# Side-chain swaps in a minibinder against a heavy-metal-associated domain

The target is a bacterial heavy-metal-associated domain-containing protein, and the sequence used may be one domain of it. The site, which spans helices and neighbouring loops, is addressed by a 94-residue minibinder.

Target sequence: MEKRIRIRGMSCQHCVAAVRKALEGLKGLSRVQVDLEKGEASFDLGEGGSMDQVRRAVGEAGYQVET

Starting binder: GPSADSFELKGITFAVRADGSIVFADGAEVRKVGDRWELIPSERQKPYFPPREYPVEWLDENTFRLPEVEQADGKIYRDTFDIKDRTKTVRLLN

The two are predicted to dock like this:
Amino acid sequence: MEKRIRIRGMSCQHCVAAVRKALEGLKGLSRVQVDLEKGEASFDLGEGGSMDQVRRAVGEAGYQVET
Amino acid sequence: GPSADSFELKGITFAVRADGSIVFADGAEVRKVGDRWELIPSERQKPYFPPREYPVEWLDENTFRLPEVEQADGKIYRDTFDIKDRTKTVRLLN
Repeated sequence: MEKRIRIRGMSCQHCVAAVRKALEGLKGLSRVQVDLEKGEASFDLGEGGSMDQVRRAVGEAGYQVET
Repeated sequence: GPSADSFELKGITFAVRADGSIVFADGAEVRKVGDRWELIPSERQKPYFPPREYPVEWLDENTFRLPEVEQADGKIYRDTFDIKDRTKTVRLLN
């Protein structure tokens, strides 16, 4: 189940690394990719993962998932 | 090569304070610490930044460069910001 989200607030490549680490810390996420140029993240969402957890983790790292 | 290994983003949002420090939309800052300029993560970002100094280099009065970062793909990137044009160039270094 591939998912793609748009993330507001990523200003630099250090921000990319922070978002990637926050998402990689979640159960059920794999193949995490973060694209600064597009302002997007993509990942495979499997068993034990949820989009609510994704939105929370991104928010706790200081960024925002856009609708 | 440099042309194939970089891209530019326009319309970058950040505030410039009276003391010359920069505040990014995500709360990270570029500010003077002692006699150096440094990138300072926000409190929320700190757990995701390796614990080290992040020196920032001013190339001229409008242009500053953040420290390079190695991403999970093994590639090393560097951001250069232009305050006047509100643009950023991202360069692949390897």

One side of the site is formed by target S11, C12, Q13 and H14, where a loop enters a helix, together with L36 and E37. The other includes target A18, K21, A22 and the stretch from G59 to Y63.

All structures here, and the effect of every swap, are computed rather than measured. Each candidate is compared with the parent, the best design up to that point.

## D26E/V69A

D26E/V69A leaves predicted binding unchanged. Loop residue D26 hydrogen-bonds to target Y63, whereas the longer glutamate forms a salt bridge with target R8 and touches G9. On strand 8, alanine retains valine's contacts with target Q13 and H14. The starting design remains the parent.

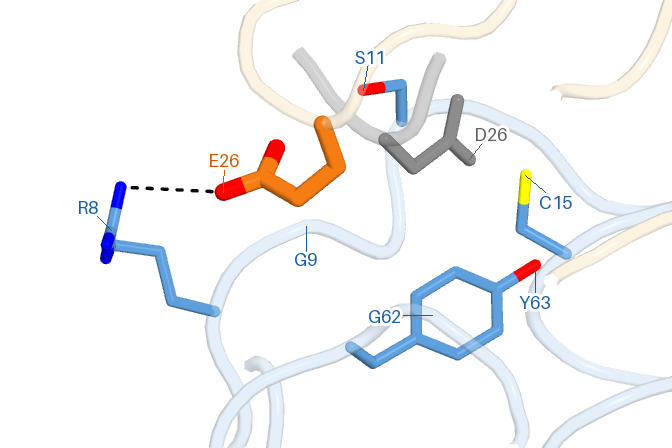
D26E near target R8, G9 and Y63, with the old side chain in gray, the new one in orange and target residues in blue. In every panel, a dashed line is a polar contact in that particular model; the discussion ignores those that don't recur across predictions.

## V69Y

V69Y is predicted to bind far worse. Valine rests against target Q13 and H14, but with tyrosine the binder cannot be placed reliably. Since alanine was tolerated, the likely problem is too little room for a ring.

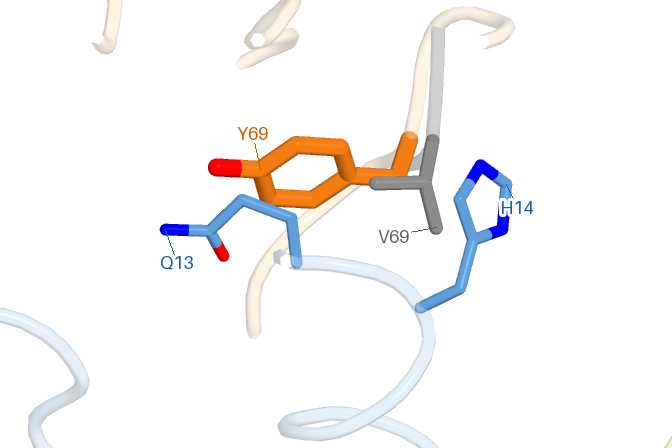
V69Y overlaid on the parent's pose, with target Q13 and H14.

## P47K

With P47K, predicted binding is unchanged. Neither proline nor lysine at this helix 1 position makes a consistent target contact, which may explain the indifference.

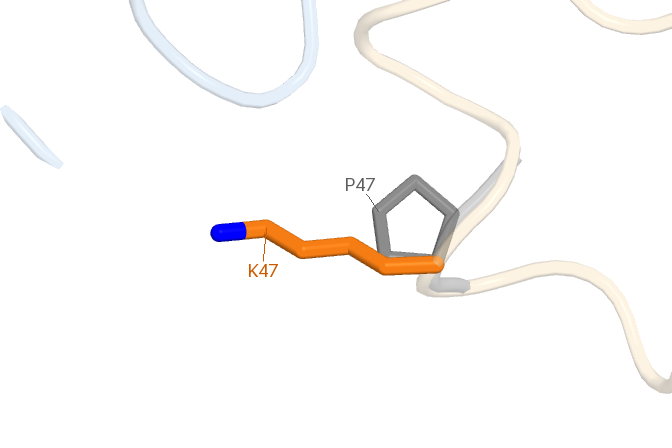
P47K, with no target residue near enough to draw.

## F7Y/R44A

F7Y/R44A is predicted to bind about as well as the parent. Either ring at position 7, on strand 1, lies against target E37. In helix 1, alanine gives up arginine's contacts with target E60 and G62 and meets A61 instead, so the long, charged side chain appears dispensable.

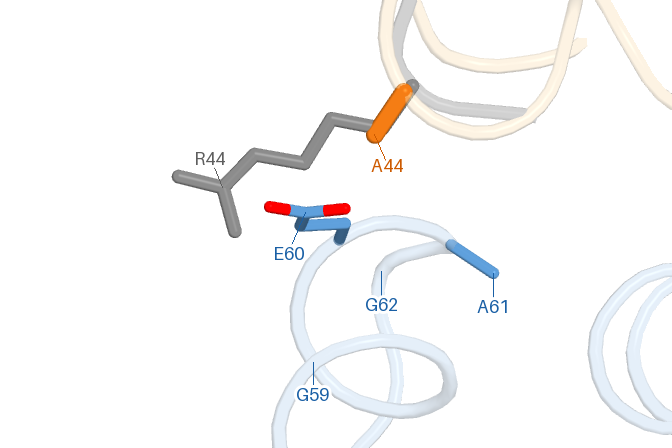
R44A beside target G59, E60, A61 and G62.

## L39F/Q45E

L39F/Q45E sharply reduces predicted binding. In the parent, L39 on strand 5 touches target H14, and Q45 in helix 1 hydrogen-bonds to target Y63. The candidate has no dependable modelled arrangement, and the added bulk, the new charge or both could be responsible.

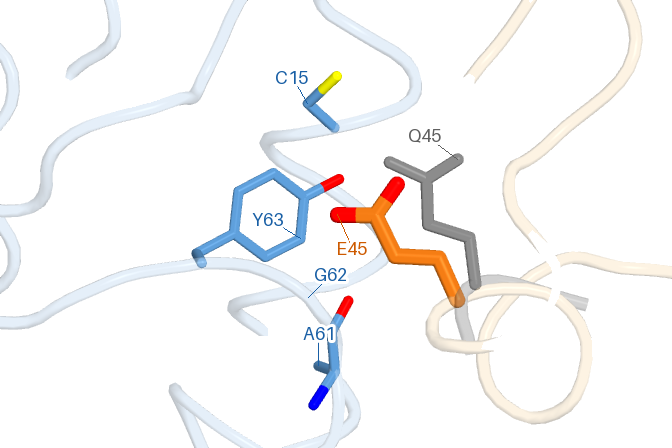
Q45E overlaid on the parent's pose, with target C15, A61, G62 and Y63.

## Y77S/F81L

Y77S/F81L is predicted to bind much worse. Both swaps shrink side chains on strand 9, where Y77 leans on target Q13 and F81 grazes target S11 and C12. Lost aromatic support is a plausible cause, but the candidate's placement is too uncertain to show new contacts.

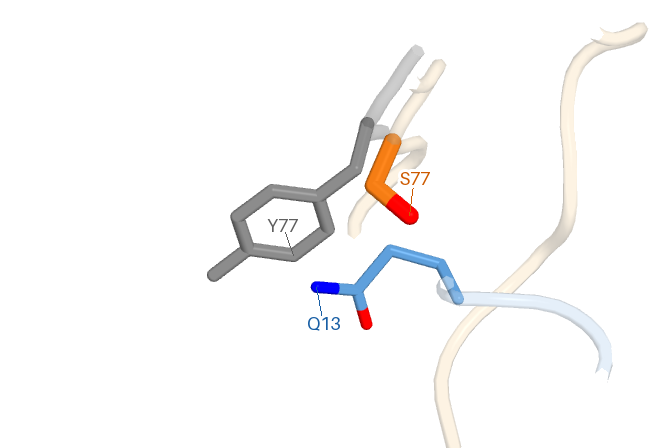
Y77S beside target Q13.

## R44M

R44M makes no appreciable difference to predicted binding. Methionine touches target E60 and G62 just as arginine does, again suggesting that the positive charge contributes little.

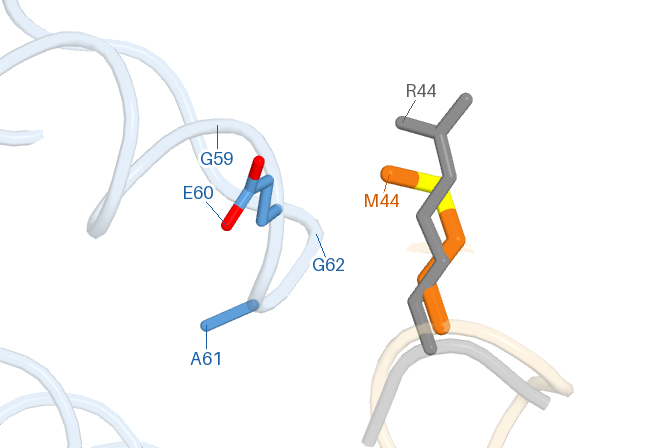
R44M with target G59, E60, A61 and G62.

## F24M

F24M improves predicted binding and becomes the parent. Both side chains reach from strand 3 to target S11, so the contacts alone do not explain the gain. Flexible methionine may fit beside this loop more easily than a rigid ring.

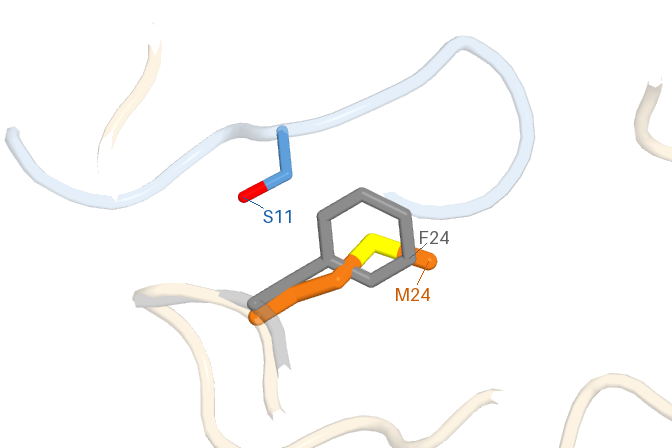
F24M next to target S11.

## Q45E

On its own, Q45E is predicted to bind worse. Glutamate keeps the hydrogen bond to target Y63, but binder D26 loses its own bond to that tyrosine. Binder F49 also leaves target A18, while binder Y48 gains a backbone hydrogen bond to target K21. Two carboxylates near the same tyrosine may repel each other, which would favor the neutral amide.

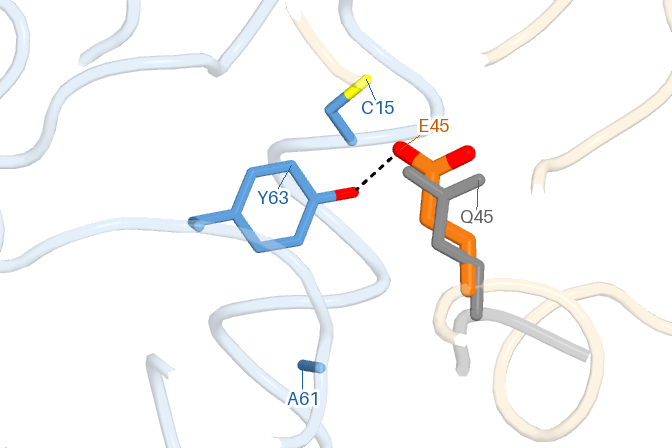
Q45E among target C15, A61 and Y63.

## K88R

With K88R, predicted binding is greatly reduced. This strand 10 position still hydrogen-bonds to the backbone of target S11, but its packing shifts from S11 to target C12 and L36. Binder L66 also loses contact with target H14. The charge is conserved, so the broader guanidinium group may be disturbing the fit around this loop.

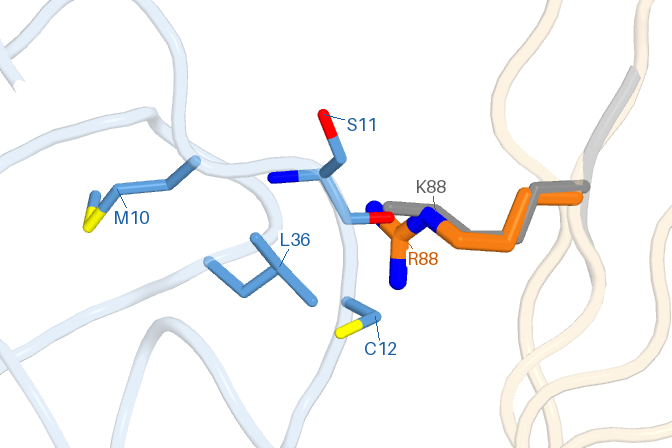
K88R with target M10, S11, C12 and L36.

## P47E

P47E reduces predicted binding. Proline only brushes target K21, and glutamate gains a backbone hydrogen bond to it, but binder R44 loses target G62. As lysine was tolerated here, the negative charge is a likelier cause than the loss of proline, perhaps through repulsion by target E60.

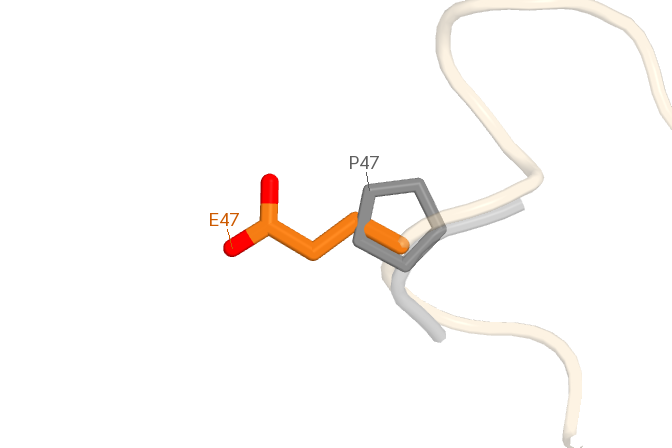
P47E, with no target residue within drawing range.

## Y48F/K88A

Y48F/K88A is predicted to bind better, and both swaps join F24M in the parent. In helix 1, phenylalanine keeps tyrosine's contacts with target A18, K21, A22 and A61, a largely nonpolar patch. Alanine at 88 gives up the hydrogen bond to target S11 and hardly reaches it.

Binder L9 and I12 now meet target S11, and binder Q45 bonds to the backbone of target A61. Binder L9, L39 and R44 lose target E37, H14 and G62, respectively. Removing the hydroxyl may suit the patch, or removing lysine may let the target loop settle closer, but neither swap can be credited alone.

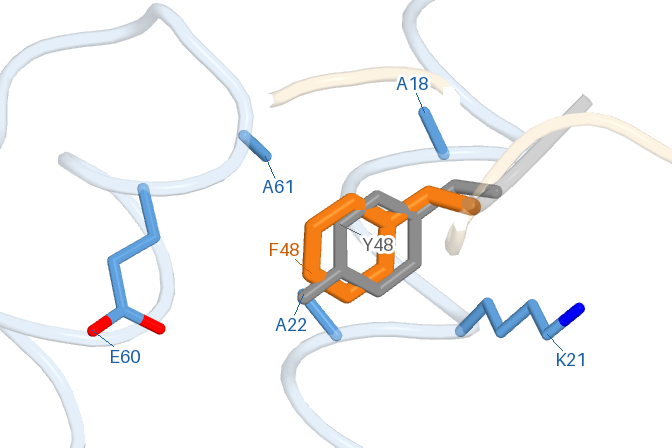
Y48F against target A18, K21, A22, E60 and A61.

## F48L/F81L

Predicted binding is unchanged by F48L/F81L. Leucine at 48 covers the same target patch, suggesting that nonpolar surface matters more than aromaticity. Leucine at 81 loses phenylalanine's contacts with target S11 and C12 at no evident net cost, which casts suspicion on Y77S in the earlier pair.

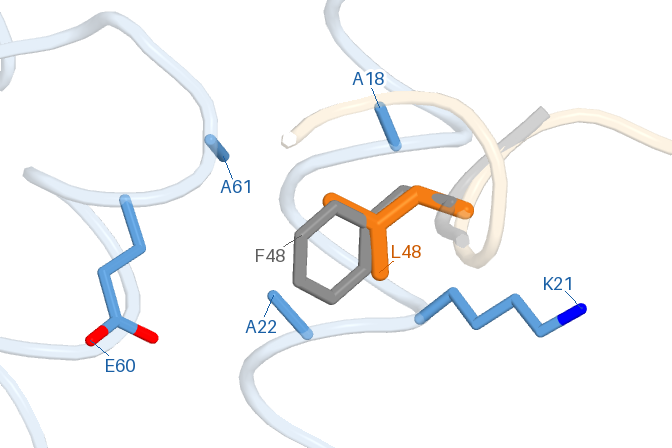
F48L facing target A18, K21, A22, E60 and A61.

## R44F/F81Y

R44F/F81Y is predicted to bind worse. Phenylalanine at 44 still touches target E60 and adds A22 and A61, but loses arginine's hydrogen bond to the backbone of target G59. Tyrosine at 81 adds hydrogen bonds to the side chain and backbone of target S11.

Elsewhere, binder L39 regains target H14, and the backbone bond to target K21 passes from binder P47 to F48. Binder Q45 loses its bond to target A61, and binder F48 its contact there. The new ring at 44 may crowd these neighbours, though a cost from Y81 cannot be excluded.

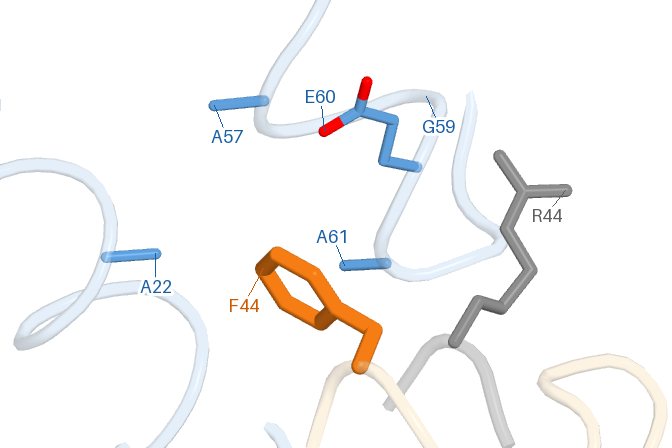
R44F near target A22, G59, E60 and A61.

## D26S

With D26S, predicted binding is improved, and the swap is carried into the parent. Serine lacks aspartate's hydrogen bond to target Y63 but lies against both G62 and Y63, while binder F48 gains contact with target E60. A small, neutral residue may sit here more comfortably than an acid, consistent with the absence of a gain in the glutamate candidate.

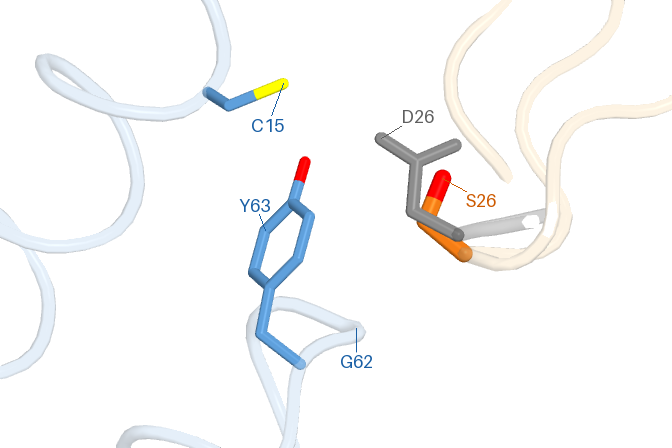
D26S with target C15, G62 and Y63.

## M24F/P47K

M24F/P47K leaves predicted binding where it was. Either residue at 24 now only skims target S11. Lysine at 47 keeps the backbone hydrogen bond to target K21 and adds a salt bridge to target E60, and binder L39 regains target H14. The swaps could each be neutral or could offset one another.

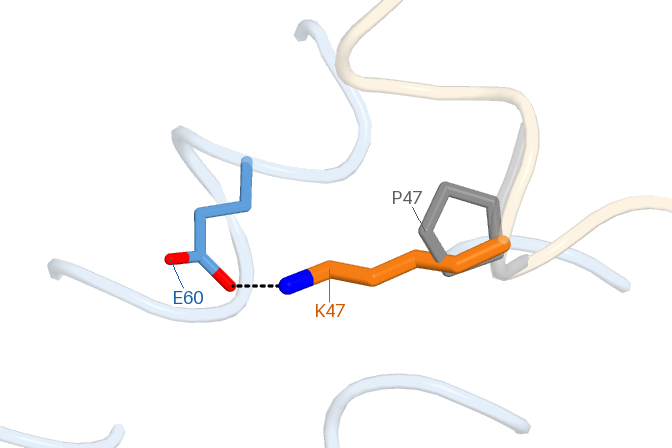
P47K beside target E60.

## Y77I

Y77I is predicted to bind far worse. Isoleucine still touches target Q13, but binder Q71 loses its hydrogen bond to that residue's backbone, and binder A72 loses target R20. Together with the serine candidate, this suggests that tyrosine braces the neighbouring strand and loop in a way smaller side chains cannot.

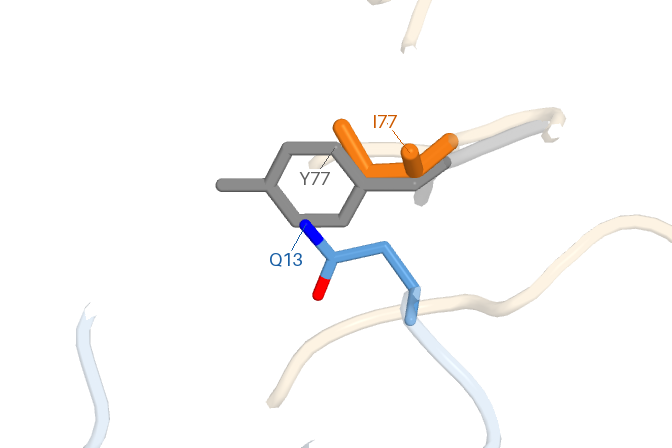
Y77I next to target Q13.

## R52E/E68P

For R52E/E68P, predicted binding is unchanged. Both loop positions make only glancing contact with target H14 in the parent. Glutamate at 52 loses it and proline at 68 keeps it, so both positions seem peripheral.

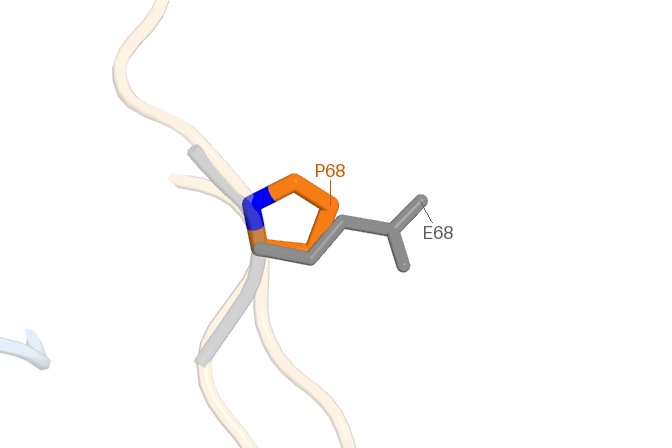
E68P, with no target residue close enough to show.

## P47K on the current parent

P47K alone is predicted to bind about the same as the parent. The backbone bond to target K21 persists, and the added salt bridge to target E60 brings no benefit, perhaps because water competes for both charges. The matching outcome for M24F/P47K implies that methionine at 24 matters little in this background.

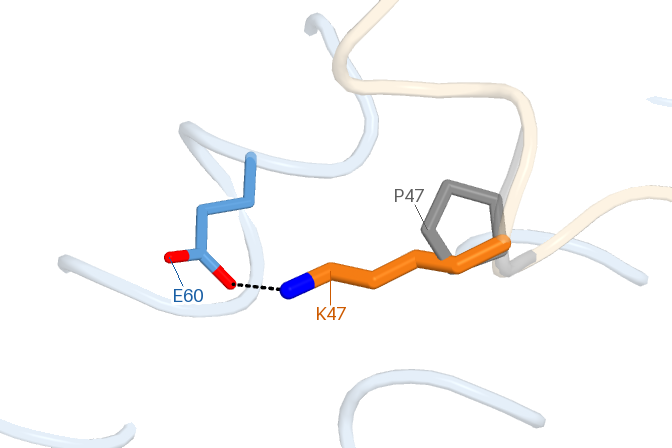
P47K and target E60.

## The resulting design

The best design overall is F24M/D26S/Y48F/K88A. It is predicted to bind far better than the starting binder, and its interface is modelled with confidence.

Final binder: GPSADSFELKGITFAVRADGSIVMASGAEVRKVGDRWELIPSERQKPFFPPREYPVEWLDENTFRLPEVEQADGKIYRDTFDIKDRTATVRLLN

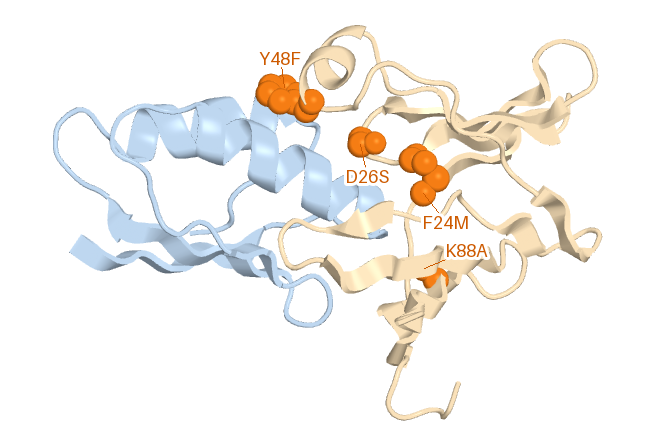
The whole final complex, with the target in pale blue, the binder in pale orange and side chains that differ from the start as orange spheres.

## What this target wants from a binder

The predictions favor a close fit around target C12, Q13 and H14. Binder Q71 and D79 hydrogen-bond to target Q13, and the backbone of binder P67 bonds to target H14, though these positions were never varied. Binder Y54, L66, V69, Y77 and V90 supply the surrounding packing. Position 69 should stay small, and 77 should keep its tyrosine.

Around target S11, the favored design uses nonpolar contacts from binder L9, I12 and F81, with alanine at 88. Arginine at 88 is strongly disfavored. The target patch of A18, K21, A22 and A61 suits a hydrophobic residue at binder position 48, either phenylalanine or leucine.

Near target E60 to Y63, the predictions favor neutral serine at binder position 26 and glutamine at 45, and they disfavor glutamate at 45 or 47. Position 44 tolerates alanine or methionine, while a ring there is suspect. Extra salt bridges and hydrogen bonds do not reliably improve predicted binding, so each is best weighed against the neighbouring contacts it disturbs.